Q: The target is an Fe-S metabolism associated domain-containing protein from Bacteroidales, possibly just one domain of it: MKTKAIYKHQVDFIETLRELDTWVDKFNFLIDLSSLISPVCSSELIPYRIAACQSRTYFRAWSEDGLLRVDGWSNTPVQRGIVASMIKMFDHVPLSEFSTETDIFFHKNSGLINNLTPLRQEGLKEMIKRIIVLYKDTK

The starting binder is a nanobody: QVQLVESGGGLVQAEGSLRLSCLVSGDVDTFFILGWYRQAPGKQREFVARIKSSNSKTYADSVRGRFTISKDNSKKTLYLQMGSLQPEDTAVYYCRLVGFAPYWGQGTQVTVSS

What is the site like?

A: It is mostly helical. Target F13, L20, F29, L33, L36 and M89 offer hydrophobic surface among acidic D12, E15, E19, D21, D25 and D32 and basic K88. Numbering runs sequentially along each chain, without an antibody scheme. All structures and outcomes here are model predictions, not experimental results.

Q: What does F100Y in the binder's CDR3 do?

A: It ranks worse than the start, which remains the working design. Neither is placed reliably on the target, so contacts cannot explain the hydroxyl's cost.

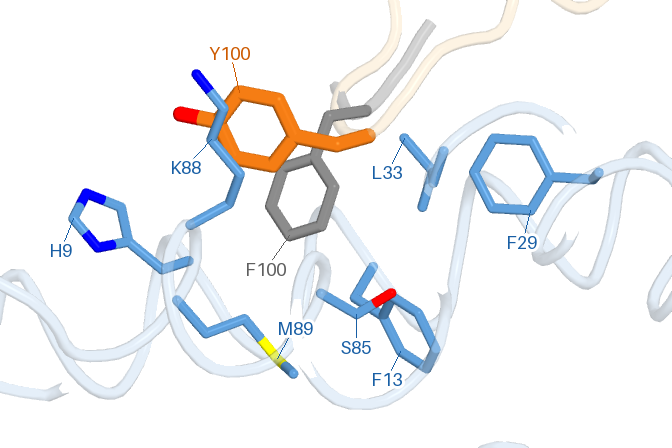
F100Y near target F13, L33 and M89, with the old side chain gray, the new one orange and target residues blue. Only one of the repeated predictions is pictured each time, with dashes for its possible hydrogen bonds; some don't hold up in repeat predictions, and the text doesn't count them.

Q: And V98L, in the same loop?

A: Predicted affinity rises sharply, and this becomes the working design. The nanobody now has a well-defined pose, with L98 against target T16 and E19. Leucine's longer reach may help seat the loop.

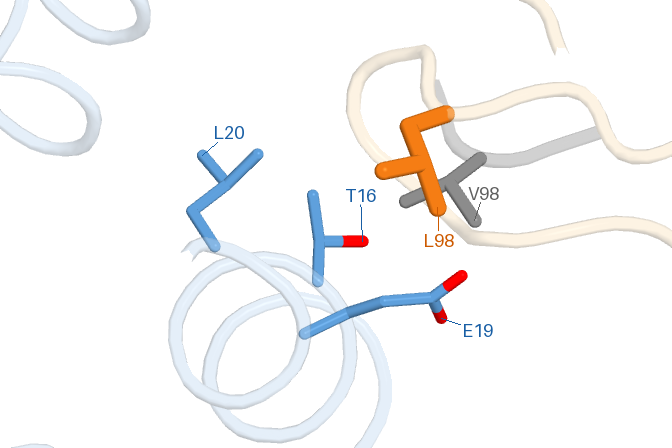
V98L beside target T16, E19 and L20.

Q: What about D29V in CDR1 with K52Y in CDR2?

A: The pair scores below the working design. Binder D29 gives up a salt bridge to target K88 and contact with L36. Y52 replaces a salt bridge to target D25 with a hydrogen bond and packing on D25 and N28. Binder I33 and R50 gain contacts while CDR3 loses some, so the cause is unclear.

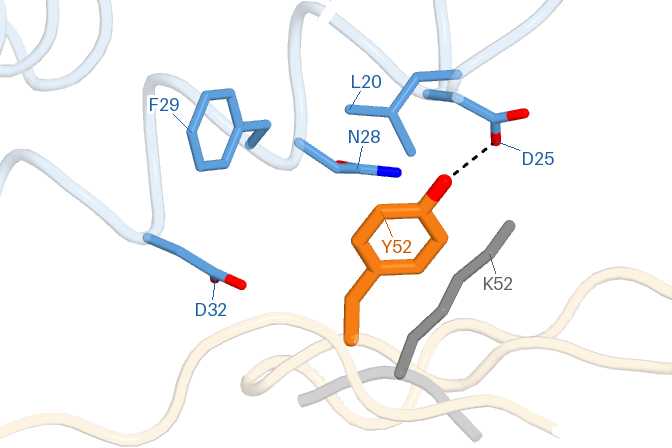
K52Y near target D25 and N28.

Q: How does R50G with L98I fare?

A: It is a large predicted loss, leaving no dependable pose. Binder R50 only grazed target E19 and D21, while L98 rested on T16 and E19. Isoleucine's earlier branching may fit poorly, but glycine could also loosen CDR2.

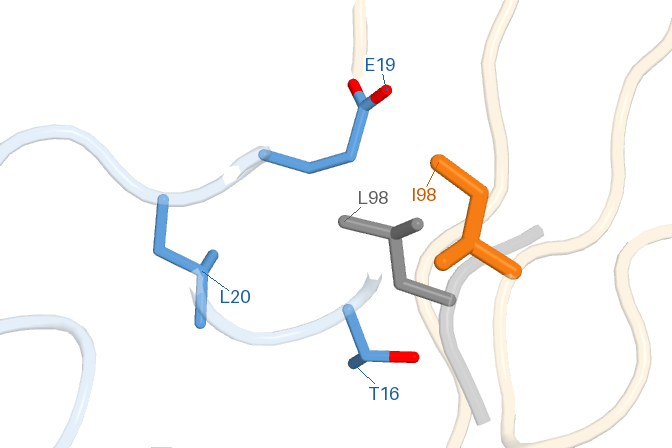
L98I beside target T16, E19 and L20.

Q: What happens with F31V in CDR1?

A: Predicted affinity falls. Valine meets target D32, L33 and L36, where phenylalanine had no lasting contact, but binder S53 loses its hydrogen bond to target D32. New packing need not mean a net gain.

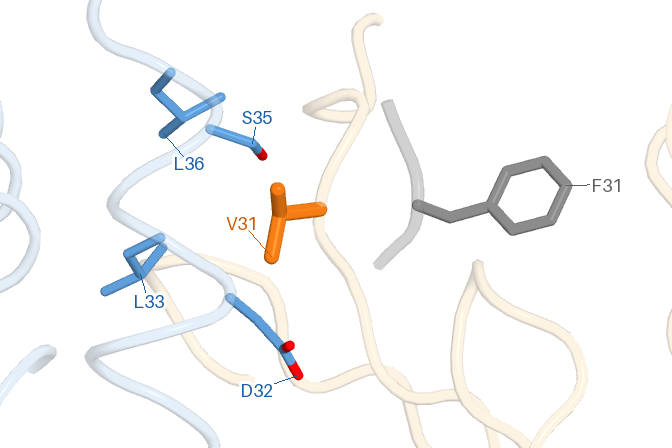
F31V near target D32, L33 and L36, with the old binder overlaid on the new pose.

Q: And K52S with G99I?

A: This variant ranks far worse. Serine loses the salt bridge to target D25. Binder G99 skimmed target T16 and F29, and isoleucine merely brushes K88. Salt bridges from binder D29 and R96 to target K88 and E15 also disappear, suggesting a wider disturbance.

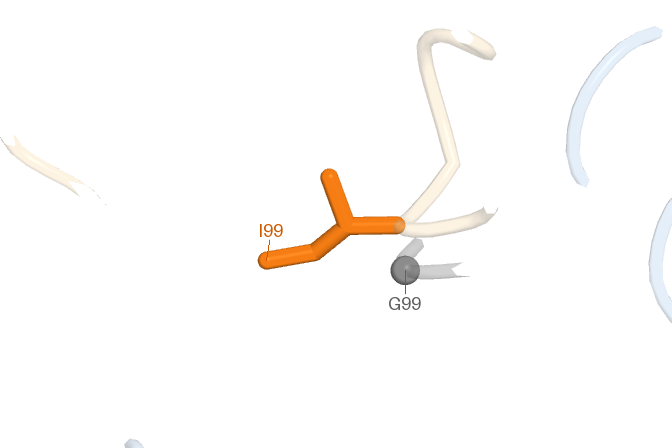
G99I, with no target residue near enough to draw.

Q: What do F32K and I33R do in CDR1?

A: They are predicted to weaken binding greatly. Binder F32 covered target F29, D32, L33 and L36, and lysine keeps only D32. R33 retains target L20 and adds F29 and a salt bridge to D32, but binder D29 and R96 lose their bridges. Charges probably suit this largely hydrophobic patch poorly.

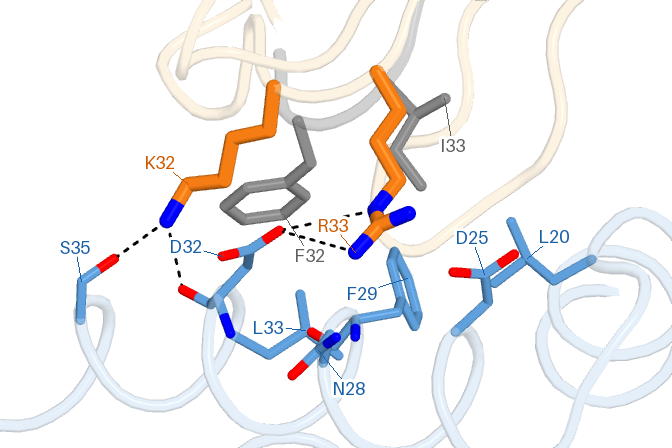
F32K and I33R near target L20, F29, D32 and L33.

Q: What about F100R?

A: It scores far below the working design, and the pose becomes uncertain. Binder F100 nestled among target H9, F13, S85, K88 and M89. Arginine likely fails to replace that ring and brings positive charge near target K88.

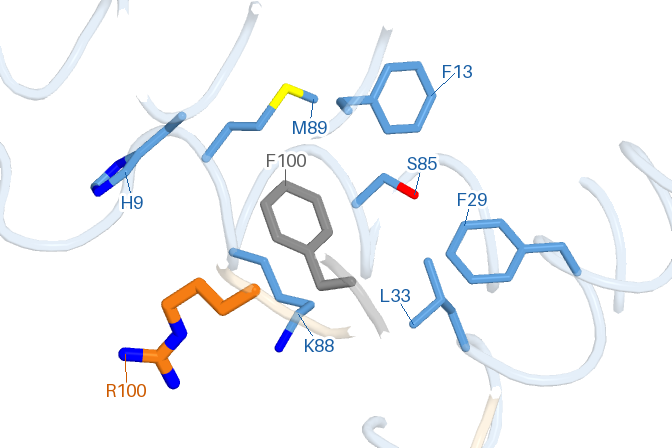
F100R near target F13, K88 and M89.

Q: And F32Y with L98I?

A: Predicted affinity drops steeply, with no reliable placement. A hydroxyl might disturb binder F32's packing around target F29 and L33, or isoleucine might fit target T16 and E19 badly. Both variants containing L98I lose heavily, but neither isolates it.

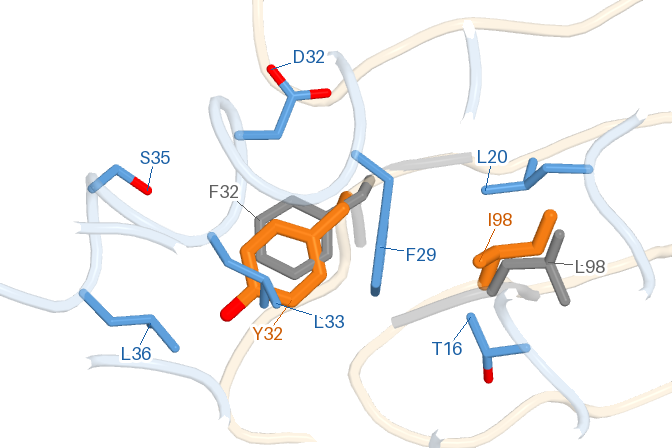
F32Y and L98I near target T16, F29 and L33.

Q: How do A101S and P102N in CDR3 fare?

A: They bring a predicted gain and join V98L in the working design. Alanine lay against target D12, and proline against D12 and E15. S101 makes only light contact, but N102 hydrogen-bonds to target D12, E15 and T16. Binder G99 takes over F100's backbone bond to target T16, and F100 bonds to target H9, although binder S53 loses its bond. This polar network plausibly explains the gain, which belongs to the pair.

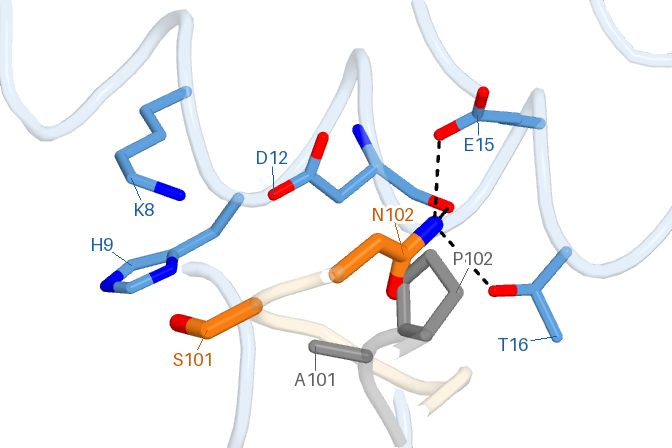
A101S and P102N beside target H9, D12, E15 and T16.

Q: What does F100W do?

A: It ranks far worse. Phenylalanine contacted target F13, L33, S85, K88 and M89, whereas tryptophan reaches only L33 and L36 and loses the backbone bond to H9. The larger ring seems not to fit, and new salt bridges from binder R50 and K52 do not compensate.

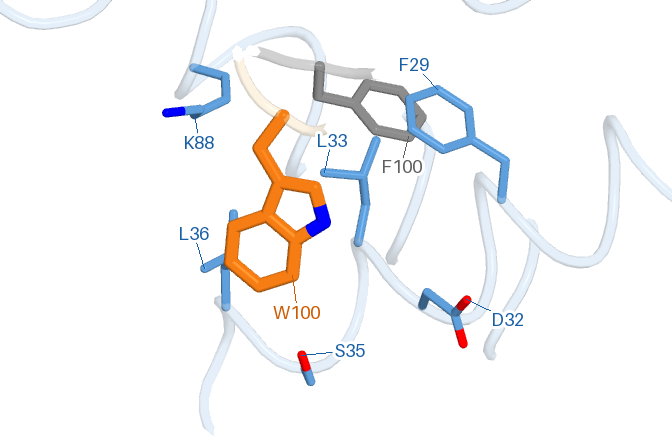
F100W near target L33 and L36, with the old binder overlaid on the new pose.

Q: And F31K with I33F?

A: The result is a large predicted loss. In this working design, binder F31 lies against target D32, L33 and L36, and lysine trades that for a hydrogen bond to S35. Binder F33 keeps isoleucine's partners, target L20 and F29. Lost packing is a likely cause, though added bulk could contribute.

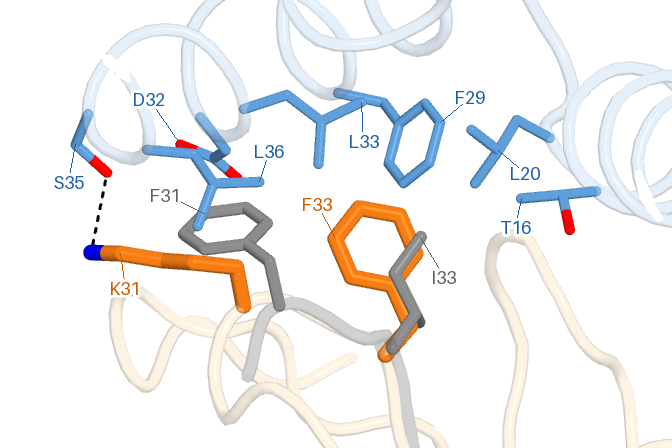
F31K and I33F near target L20, F29 and S35.

Q: What about I33L?

A: It scores about the same, so the working design keeps isoleucine. Leucine preserves contact with target L20 and F29 and adds T16, suggesting that either aliphatic shape serves.

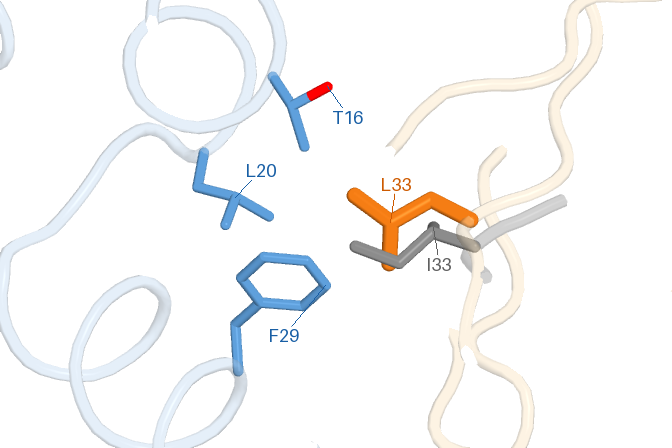
I33L beside target T16, L20 and F29.

Q: And I33K?

A: Predicted affinity falls sharply, and no clear pose remains. Lysine presumably pays to bury its charge against target L20 and F29, where isoleucine sat.

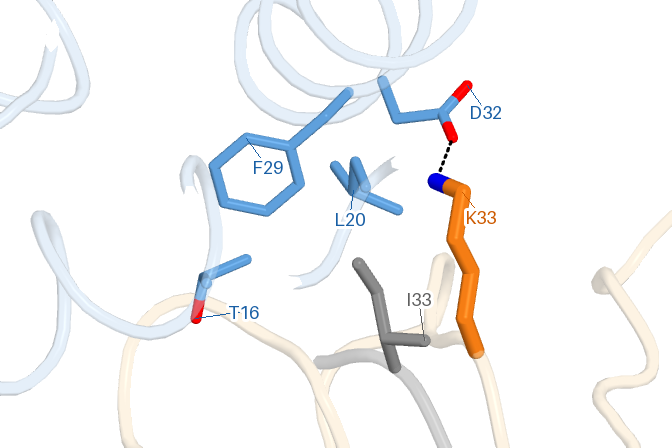
I33K near target L20, F29 and D32.

Q: How does F31K fare with R50I?

A: The pair scores far below the working design. K31 keeps target D32 but loses L33 and L36. Binder R50 bonded to target E19's backbone and lay against L20, while isoleucine only grazes E19. CDR3 also loses hydrogen bonds, and either mutation could be responsible.

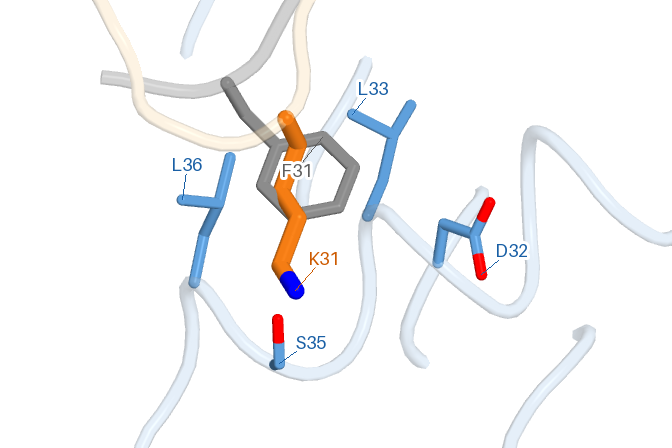
F31K near target D32, L33 and L36.

Q: What does F31V do in the current working design?

A: It is predicted to strengthen binding and is carried forward. Both side chains touch target D32, L33 and L36, so contacts alone do not explain the gain. The same mutation ranked worse before A101S and P102N, showing that its effect depends on the rest of the binder.

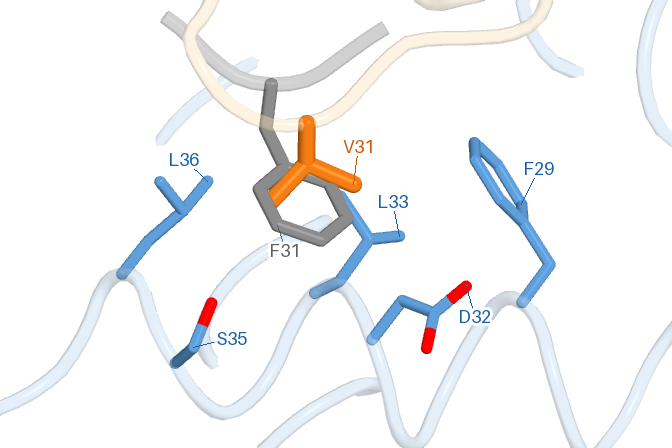
F31V beside target D32, L33 and L36.

Q: And D29N with R96Y?

A: This variant ranks far worse and lacks a trustworthy pose. Binder D29 and R96 formed salt bridges with target K88 and E15. Neutralizing both probably removes useful anchors, though their separate contributions are unknown.

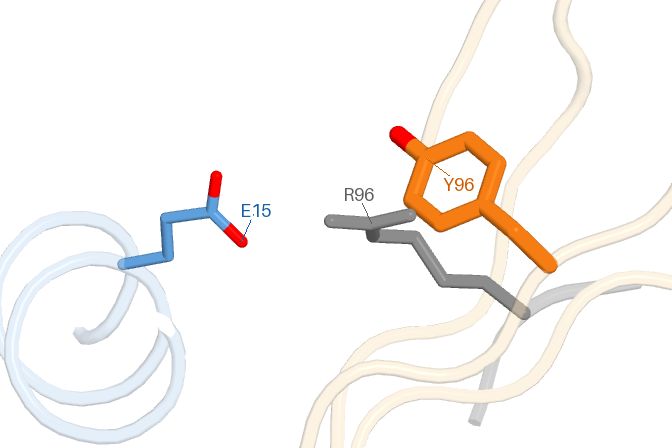
R96Y beside target E15.

Q: What about N102S?

A: It is predicted to weaken binding substantially. Serine retains packing and its backbone bond to target D12, but loses asparagine's bonds to E15, T16 and the D12 backbone. Binder F100's bond to target H9 also goes. Serine appears too short to sustain the network.

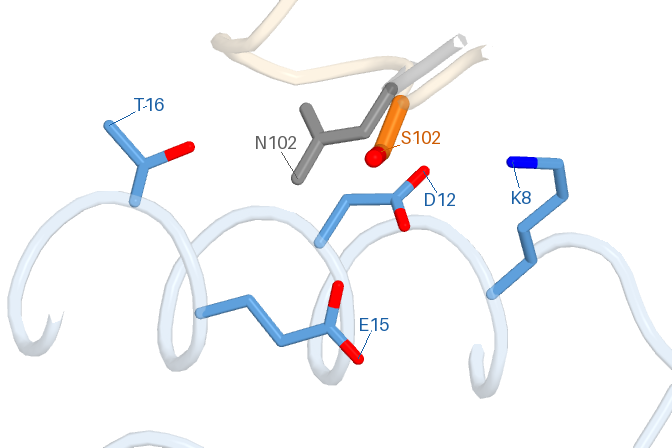
N102S beside target D12, E15 and T16.

Q: Which design ranks best overall?

A: The one carrying F31V, V98L, A101S and P102N, which scores far above the start and has a confidently predicted interface: QVQLVESGGGLVQAEGSLRLSCLVSGDVDTVFILGWYRQAPGKQREFVARIKSSNSKTYADSVRGRFTISKDNSKKTLYLQMGSLQPEDTAVYYCRLLGFSNYWGQGTQVTVSS

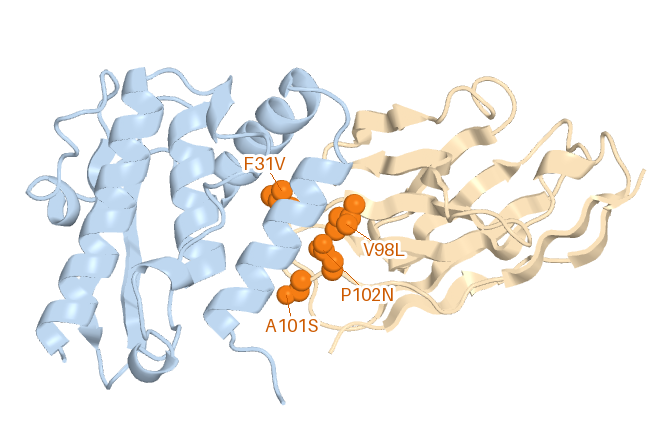
The final complex, with the target pale blue, the binder pale orange and side chains changed from the start as orange spheres.

Q: What does this target want from a binder?

A: The predictions favor closely fitted hydrophobic side chains. In CDR3, that means phenylalanine at 100 against target F13, L33 and M89, and leucine at 98 against target T16 and E19. In CDR1, it means isoleucine or leucine at 33 against target L20 and F29. Once binder S101 and N102 are present, valine is preferred at 31.

They also favor polar partners around that packing, especially asparagine at 102 for target D12, E15 and T16. The final model pairs binder D29 with target K88, R96 with target E15 and R50 with target D21, while framework Y37 hydrogen-bonds to target E19.

They disfavor tyrosine, tryptophan or arginine at binder position 100, lysine at 33 and serine at 102. Paired mutations also suggest, less directly, avoiding lysine at 31 or 32, isoleucine at 98 and removal of the salt-bridging charges.